The target was a putative bacterial pre-16S rRNA nuclease: MRLLGLDYGTRRIGVAVSDELAITAQSLCVIVRKTTAADLDKIAGIARERGVSAIVIGYPRRLDGTEGVECERVMRFAGCLESRCGLPVIVWDERFTTRDAEALLLEADMSRKKRKKVIDRVAAALILQGYMDSIKDTPTASRTGDEDS

The starting antibody Fv, numbered sequentially along each chain: VH: DVQLQESGPSLVKPSQTLSLTCSVTGDSDSRGSLSWIRKFPGNRLEYMGYVFPSGYPRYNPSLKSRISITRDTSKNQYYLDLNSVTTEDTATYYCANAGLEYWGQGTLVTVSA VL: DIVLTQSPATLSVTPGNSVSLSCRASQSIEDNLHWYQQKSHESPRLLIKFASERESGIPSRFSGSGSGTDFTLSINSVETEDFGMYFCQQHALGKSTFGGGTKLEIK

Backbone model:
């Protein structure tokens, strides 16, 4: 079960990919945005080449939990992407991913400026890793039944 | 080329479950996801939902309490169940790929006492 | 929710003349607007994707334009085979929507 992770920006889309077991995320590339159709074609090509089963895209909710224009843009792109790729697109709240990553980098004794550069360069991988860690804490069998407990 | 064909009853009574099958044949660039769309009298189209190869569905929220879209993993067949139908569910029902690029020919389902 | 409003509801045209069909979104959808044709007794056919990109096999007399909220499908030199319904559509997770349609009548 290989996953693709996306950091959807105004000018660039960061791309990350997992291993076949969806345990570890790694940065793969950056797509410099052109047209929506071209961007989707590039992502669909990567997804096919890597044999991914699903795509995770970051949801840039504001820190106070409110949604802005960027969230609407992500939702529209996710809908187009799901249609173009025929793969489930999972929307993942970026607030929790960035905070966890910064906490870990503080443990590694990095300066504030250095931490920001690292996070900006690997945002897609952090989004994907956050999602994969979250599904390890939620048994898949409990989601297949109508009786969650 | 991909070929899609809807099948099922043309007449269903109110309060019953409308059940349709979409059979998919041929080579496709789609990854096996399948959508259901309906066209009401008066030419209004409504997107109903879709199901991924994994069996995970997405539904139009307006239908979510009544709709089930499933697949048979071995047969390239996809199923639509719409519960508790009324005469307002009378429509032509289509299956299509995720991108809505390839459509079945459609099947008219009339809901009448 | 995104509402797509098409106008006019019916458009009558003599073959050989050109027409424009309008689709308006309730809020900006950028270029996420697609056009379909449905002739009598046929399934819908994708014409234009992402506002302006003609689908493979679609005649060049069909073109799309617009971005944001206002979109136009243009048919230059309408042919008798163009008679039918035209729908605009946008993709969203689990709740893609269609416009109400424009009926193109040939006179």
């Amino acid at each position: 079960m290989r996953l693709l992770g996306l950091d959807y920006g105004t000018r660039r889309i960061g791309v990350a990919v997992s291993d076949e077991l969806a345990i570890t995320a790694q940065s793969l590339c950056v797509i410099v945005r052109k047209t929506t159709a071209a961007d989707l074609d590039k992502i669909a090509g990567i997804a096919r080449e890597r044999g991914v089963s699903a795509i995770v895209i970051g949801y840039p909710r504001r820190l106070d939990g409110t949604e802005g224009v960027e969230c609407e843009r992500v939702m529209r792109f996710a809908g187009c992407l799901e249609s173009r790729c025929g793969l489930p697109v999972i929307v993942w709240d970026e607030r929790f991913t960035t905070r966890d990553a910064e906490a870990l980098l503080l443990e590694a004794d990095m300066s504030r400026k250095k931490r920001k550069k690292v996070i900006d360069r690997v945002a897609a991988a952090l989004i994907l890793q956050g999602y994969m860690d979250s599904i390890k804490d939620t048994p898949t069998a409990s989601r297949t039944g109508d009786e969650d407990s | 080329d991909v070929q899609l064909q809807e099948s099922g009853p043309s007449l269903v009574k109110p309060s019953q479950t409308l059940s349709l099958t979409c059979s998919v044949t041929g080579d496709s660039d789609s990854r096996g996801s399948l959508s259901w769309i309906r066209k009401f009298p008066g030419n209004r189209l409504e997107y109903m939902g879709y199901v991924f190869p994994s069996g995970y569905p997405r539904y139009n929220p307006s239908l979510k309490s009544r709709i089930s879209i499933t697949r048979d993993t071995s047969k390239n067949q996809y199923y639509l169940d719409l519960n508790s139908v009324t005469t307002e569910d009378t429509a032509t029902y289509y299956c299509a790929n995720a991108g809505l690029e390839y459509w079945g020919q459609g099947t008219l389902v009339t809901v009448s006492a | 929710d995104i509402v797509l409003t098409q106008s006019p509801a019916t458009l009558s045209v003599t073959p050989g003349n050109s027409v424009s069909l309008s689709c308006r979104a309730s809020q900006s959808i950028e270029d996420n607007l697609h056009w379909y044709q449905q002739k009598s007794h046929e399934s819908p056919r994708l014409l234009i994707k992402f506002a302006s990109e003609r689908e493979s096999g679609i005649p060049s007399r069909f073109s799309g334009s617009g971005s944001g909220t206002d979109f136009t499908l243009s048919i230059n030199s309408v042919e008798t085979e163009d008679f039918g319904m035209y729908f605009c559509q946008q993709h969203a997770l689990g709740k893609s929507t269609f416009g109400g349609g424009t009926k193109l009548e040939i006179k």

All structures and binding effects described here came from computation rather than measurement.

## Trial 1: VL N32T/H91Q

VL Asn32 in CDR-L1 lay against target Cys80, while VL His91 in CDR-L3 touched Cys80 and hydrogen-bonded to Ser83 on the same helix. With N32T/H91Q, predicted affinity increased, and this became the template, the design to beat.

Thr32 kept the Cys80 contact, and Gln91 kept only the hydrogen bond. Target Ser83 also gained a bond to the VH Ala98 backbone, and target Arg76 gained packing from VL Glu30. Replacing a rigid ring with a flexible amide may have let the helix settle in, though threonine could equally have helped.

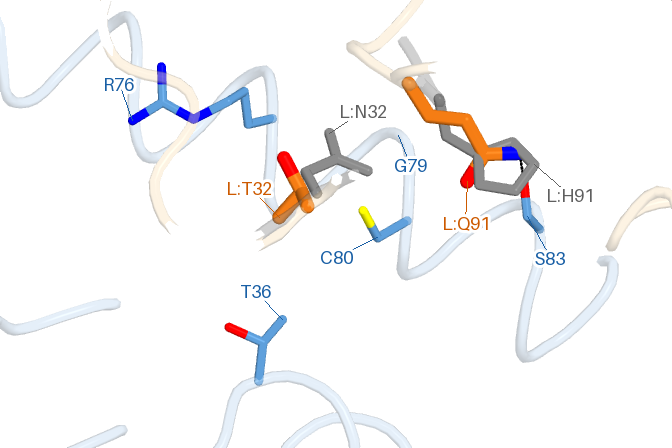
VL N32T/H91Q near target Arg76, Cys80 and Ser83, with old side chains gray, new ones orange and target residues blue. Throughout, dashed lines are the polar contacts of just the one model drawn; the text goes by what most predictions agree on, which may be fewer bonds.

## Trial 2: VH G99T, VL A92D

VH Gly99 in CDR-H3 grazed target Ser83, and VL Ala92 rested on target Arg76. Predicted binding was greatly reduced by G99T and A92D, and no reliable complex emerged. Aspartate might have paired with arginine, but both replacements added bulk close to the helix, where room was possibly scarce.

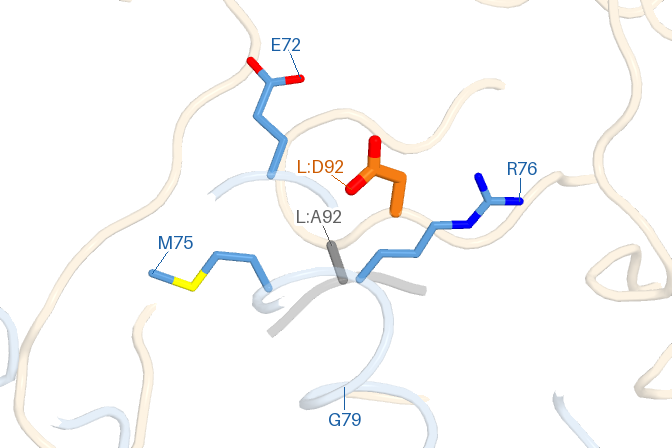
VL A92D beside target Met75, Arg76 and Gly79.

## Trial 3: VL D31K/T32S

VL Asp31 hydrogen-bonded to target Thr36, and VL Thr32 touched target Cys80. D31K/T32S was far inferior by the score and had no dependable binding mode. Serine lacked threonine's methyl group, and lysine brought positive charge toward an arginine-bearing surface; either could have been responsible.

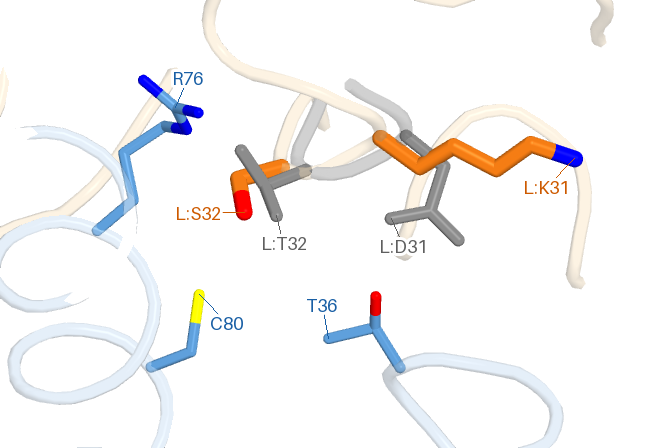
VL D31K/T32S laid onto the template's pose, with target Thr36, Arg76 and Cys80.

## Trial 4: VH G99Y, VL E53W

G99Y and E53W put aromatic rings at two marginal contacts: VH Gly99 by target Ser83, and VL Glu53 of CDR-L2 by target Thr35 and Ala37. The pair was expected to reduce affinity.

Tyr99 lay against target Ser83 and Arg84, and Trp53 against Ala37, but VL Glu30 stopped packing on target Arg76. The added surface apparently did not repay that disturbance. Both enlargements of VH Gly99 had now fared poorly, though neither was tested alone.

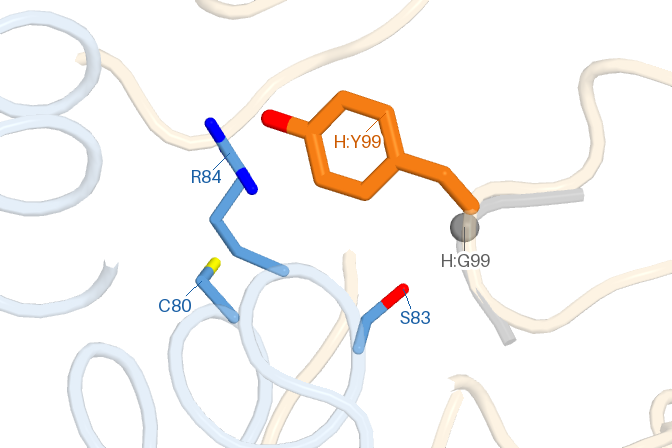
VH G99Y with target Cys80, Ser83 and Arg84.

## Trial 5: VL I29T/T32R

VL Ile29 made nonpolar contact with target Arg76, and VL Thr32 with target Cys80. Predicted affinity decreased sharply with I29T/T32R, leaving the binding mode unresolved. Threonine offered less hydrocarbon at 29, while a long, charged arginine at 32 probably fitted badly near the target's own Arg76.

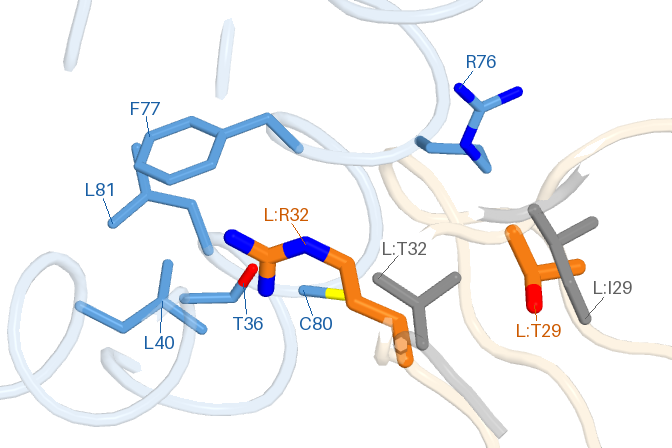
VL I29T/T32R superposed on the template's pose, near target Leu40, Arg76 and Cys80.

## Trial 6: VL I29L/L93I

I29L/L93I exchanged isomers at VL Ile29, against target Arg76, and at VL Leu93. The latter covered target Met75, Ala78, Gly79 and Glu82 and made a backbone hydrogen bond with Met75. Predicted binding was essentially unchanged, so the template stayed.

Leu29 still met target Arg76. Ile93 kept the backbone bond and traded target Gly79 for Val89 on a nearby strand. Contacts with target Thr36 grew, while VL Glu30's packing on Arg76 lapsed. Both sites seemed to tolerate a reshaped aliphatic group of equal size.

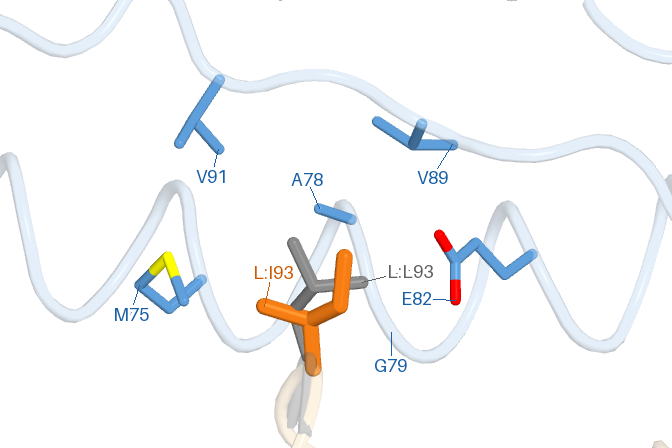
VL L93I among target Met75, Ala78, Glu82 and Val89.

## Trial 7: VL S28W/Q91Y

VL Ser28 hydrogen-bonded to target Arg76 through its backbone, and VL Gln91 bonded to target Ser83. S28W/Q91Y was expected to reduce affinity greatly.

Trp28 preserved the backbone bond, whereas Tyr91 pressed on target Gly79, Cys80 and Ser83 without a hydrogen bond. The antibody shifted, and target Arg76 lost its salt bridge and packing with VL Glu30 and its contact with VL Ala92. The ring at 91 may have pushed the helix away, although tryptophan could have contributed.

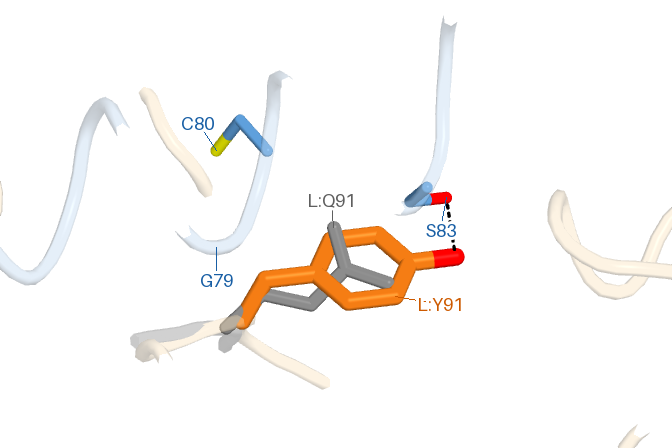
VL Q91Y against target Gly79, Cys80 and Ser83.

## Trial 8: VH R58M, VL Q91Y/A92L/L93Y

VH Arg58 in CDR-H2 formed a salt bridge with target Glu82 and a hydrogen bond to the target's Val89 backbone. VL Gln91, Ala92 and Leu93 lined the target helix from Met75 to Ser83. R58M with Q91Y/A92L/L93Y proved far inferior by the score, without a credible docked structure. Methionine could make neither of arginine's polar interactions, and three larger side chains probably crowded CDR-L3.

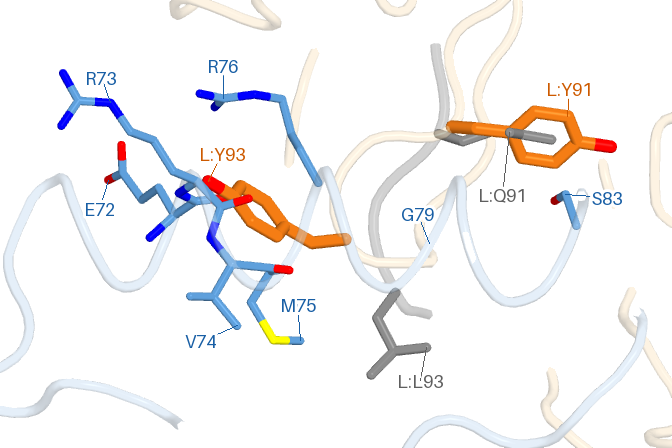
VL Q91Y/L93Y placed on the template's pose, beside target Met75, Arg76, Gly79 and Ser83.

## Trial 9: VH A98T, VL T32D

VH Ala98 touched target Ser83 and bonded to it through the backbone; VL Thr32 sat on target Cys80. Under A98T and T32D, predicted affinity decreased steeply.

The antibody docked differently, with Thr98 on target Met75 and Arg76, and Asp32 in a salt bridge with Arg76. A carboxylate was plausibly unwelcome against the largely nonpolar Cys80, and the new ion pair evidently did not make up for losing the original arrangement.

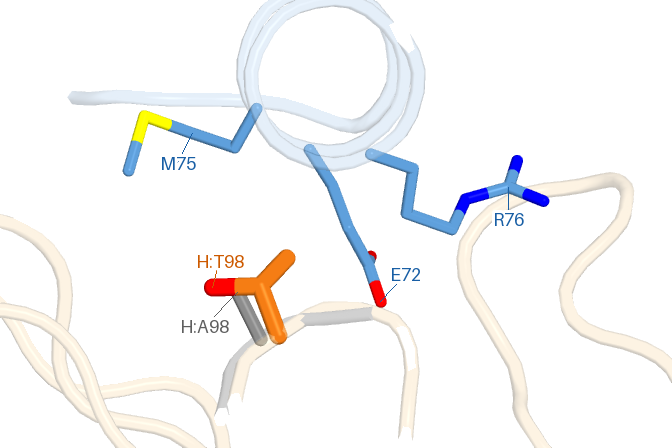
VH A98T near target Glu72, Met75 and Arg76, with the old binder laid onto the new pose.

## Trial 10: VH R31D/Y56W, VL S28Y/L93F

R31D/Y56W changed VH Arg31 and Tyr56, neither in steady contact with the target. S28Y/L93F changed VL Ser28, bonded to target Arg76, and VL Leu93, on the patch around target Met75. Predicted binding was reduced.

VH Asp31 gained a salt bridge with target Arg48, VH Trp56 brushed the target's tail, and VL Tyr28 kept its backbone bond. VL Phe93 reached further, to target Val89 and Val91, but lost the backbone bond with Met75. The bond from VL Gln91 to target Ser83 and the contact of VL Ala92 with target Arg76 also disappeared, suggesting that CDR-L3 had been unseated, perhaps by the larger ring.

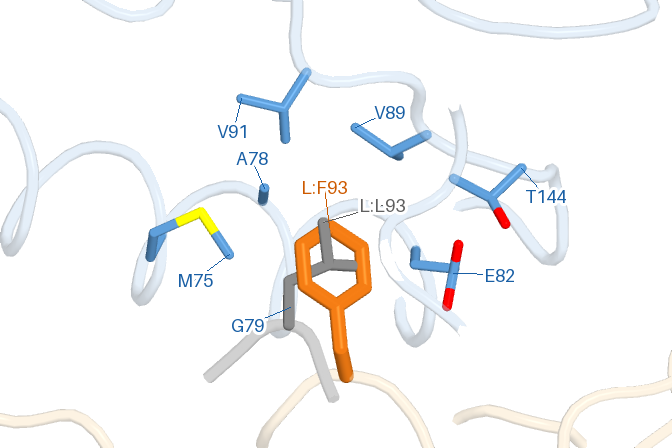
VL L93F with target Met75, Ala78, Val89 and Val91.

## Trial 11: VH Y50L/Y56H/R58S, VL S28E

VH Tyr50 and Arg58 both held target Glu82, by a hydrogen bond and a salt bridge respectively. VH Tyr56 had no stable partner, and VL Ser28 bonded to target Arg76. Y50L/Y56H/R58S with S28E was expected to reduce affinity severely, and no trustworthy complex was found. Stripping both polar partners from the target glutamate was the likeliest cause.

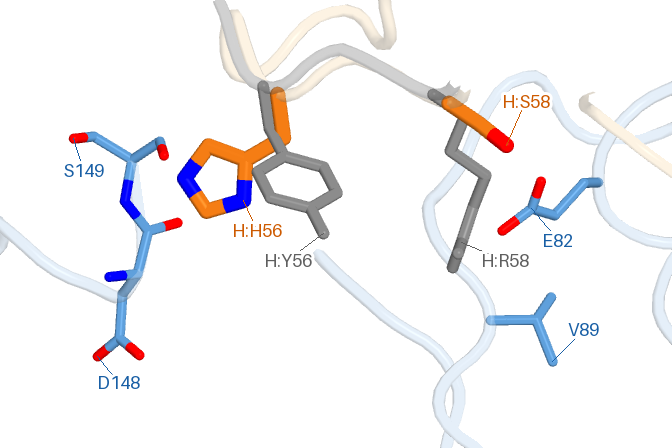
VH Y56H/R58S overlaid on the template's pose, with target Glu82 and Val89.

## Trial 12: VL Q91H/L93I

Q91H/L93I restored the starting histidine in place of VL Gln91, the partner of target Ser83, and altered VL Leu93 on the Met75 patch. The variant was inferior by the score.

His91 touched target Gly79 and Cys80 but made no bond to Ser83. Ile93 kept only target Met75 and Ala78, and VL Glu30 no longer packed against target Arg76. Since L93I had been tolerated in trial 6, histidine was the stronger suspect, consistent with a preference for glutamine over rings here.

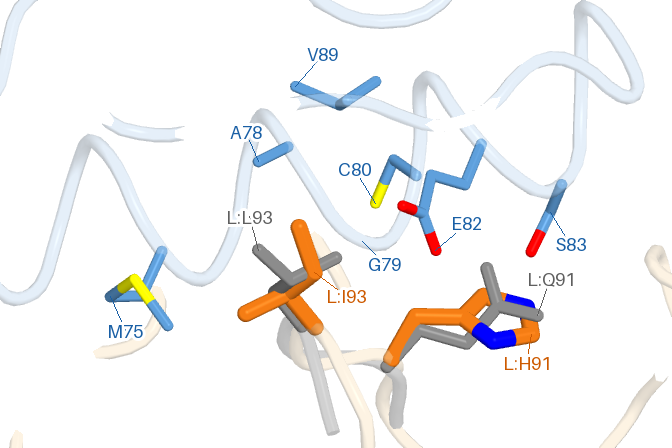
VL Q91H/L93I along target Met75, Ala78, Gly79 and Cys80.

## Trial 13: VH A98T, VL D31Q

A98T again replaced VH Ala98 at target Ser83, now alongside D31Q at VL Asp31, which bonded to target Thr36. Predicted binding was about unchanged, and the template was retained.

Thr98 added a hydrogen bond to the target's Ser83 backbone, and VL Gln91 gained contact with target Cys80, but Gln31 had no lasting partner. Gains and losses may have cancelled. The tolerance of Thr98 also pointed to VL T32D as the main problem in trial 9.

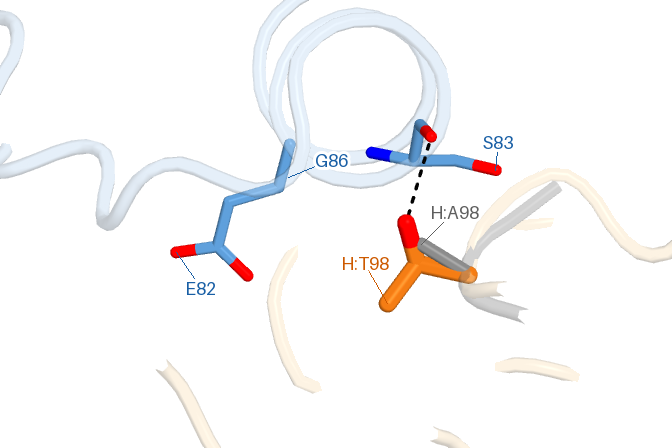
VH A98T beside target Glu82, Ser83 and Gly86.

## Trial 14: VH R31M/R58S, VL T32S/L93V

VH Arg31 lacked a steady contact, whereas VH Arg58 held target Glu82 and Val89, VL Thr32 met target Cys80, and VL Leu93 covered the Met75 patch. With R31M/R58S and T32S/L93V, predicted affinity decreased drastically and the docking became uncertain. Three contacting side chains had been shortened at once, probably removing both the salt bridge and useful packing.

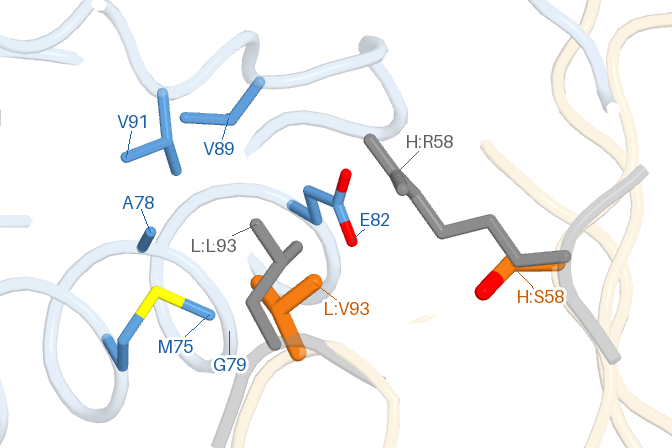
VH R58S and VL L93V with target Met75, Glu82 and Val89.

## Trial 15: VH S33A/A98L

VH Ser33 in CDR-H1 only skimmed target Gly86, and VH Ala98 had its packing and backbone bond at target Ser83. S33A/A98L was expected to enhance affinity and became the template.

Ala33 made no persistent contact. Leu98 gave up the backbone bond but spanned target Glu82 and Ser83. Together with the tolerated threonine, this suggested spare room at 98 that leucine filled well, though S33A may have shared the credit.

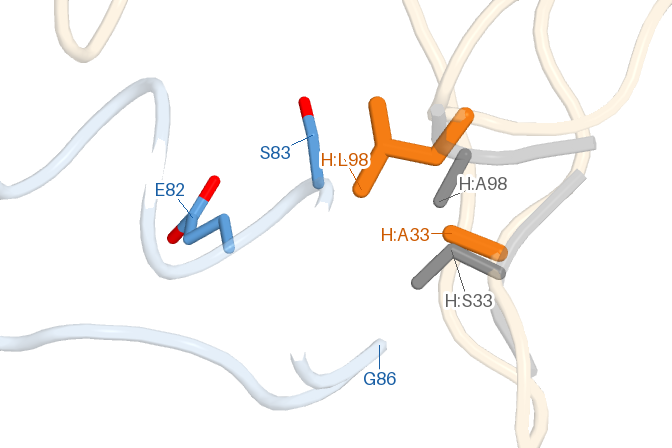
VH S33A/A98L near target Glu82, Ser83 and Gly86.

## Trial 16: VL Q27T/I29V/L33M/A51D

VL Gln27 hydrogen-bonded to target Glu72, and VL Ile29 lay on target Arg76; VL Leu33 and Ala51 made no regular target contact. Predicted binding was improved by Q27T/I29V/L33M/A51D, and all four were kept.

Thr27 only just reached target Glu72, Val29 stayed on Arg76, and Met33 and Asp51 still had no steady partners. VL Asp31 gained packing on target Thr36, while VL Gln91 lost a contact with target Gly79. These contacts did not readily explain the gain; a subtle reseating of CDR-L1 was one possibility.

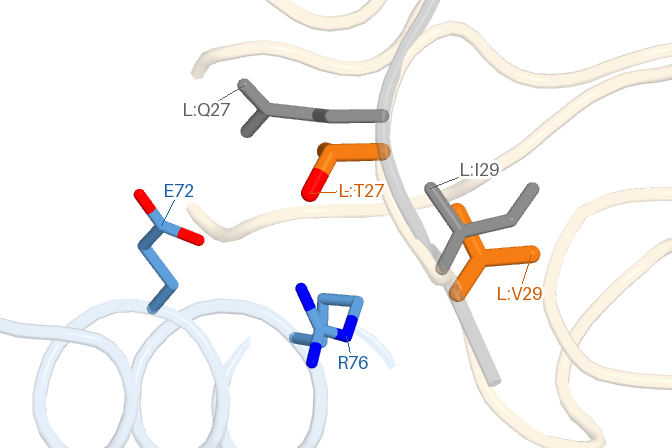
VL Q27T/I29V with target Glu72 and Arg76.

## The resulting design

The best design carried VH S33A/A98L and VL Q27T/I29V/N32T/L33M/A51D/H91Q. It was far superior to the start by the score, with a confidently modelled interface.

Its sequence was: VH: DVQLQESGPSLVKPSQTLSLTCSVTGDSDSRGALSWIRKFPGNRLEYMGYVFPSGYPRYNPSLKSRISITRDTSKNQYYLDLNSVTTEDTATYYCANLGLEYWGQGTLVTVSA VL: DIVLTQSPATLSVTPGNSVSLSCRASTSVEDTMHWYQQKSHESPRLLIKFDSERESGIPSRFSGSGSGTDFTLSINSVETEDFGMYFCQQQALGKSTFGGGTKLEIK

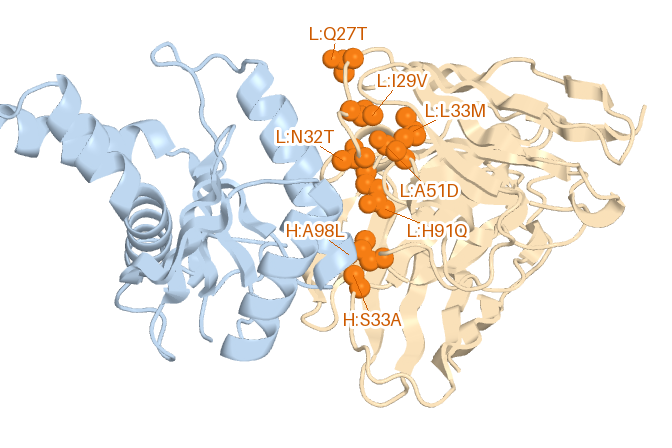
The final complex, with the target pale blue, the binder pale orange and side chains that differ from the start as orange spheres.

## What the predictions favored

The predictions favored a close grip on the target helix from Glu72 to Ser83. At one end, target Arg73 and Arg76 took salt bridges from VL Glu30, and Arg76 also met the backbone of VL 28, an aliphatic residue at VL 29 and the small VL Ala92. At the other, target Glu82 was held by VH Tyr50 and Arg58, while Ser83 suited glutamine at VL 91 and leucine at VH 98.

Between them, compact, uncharged VL Thr32 suited target Cys80, and VL Leu93 fitted the Met75 patch while keeping its backbone bond. Two unvaried aromatics flanked the helix: VL Phe50 on target Thr36, Ala37, Leu40 and Cys80, and VH Phe52 on target Glu82 and the Gly86 to Pro88 loop.

Although replacements were always tested in combination, the predictions argued against removing VH Arg58, putting charge or serine at VL 32, placing rings at VL 91 or 93, and enlarging VL Ala92 or VH Gly99. Modest changes that preserved the grip on the helix generally fared better than bulky ones that reached more of the target.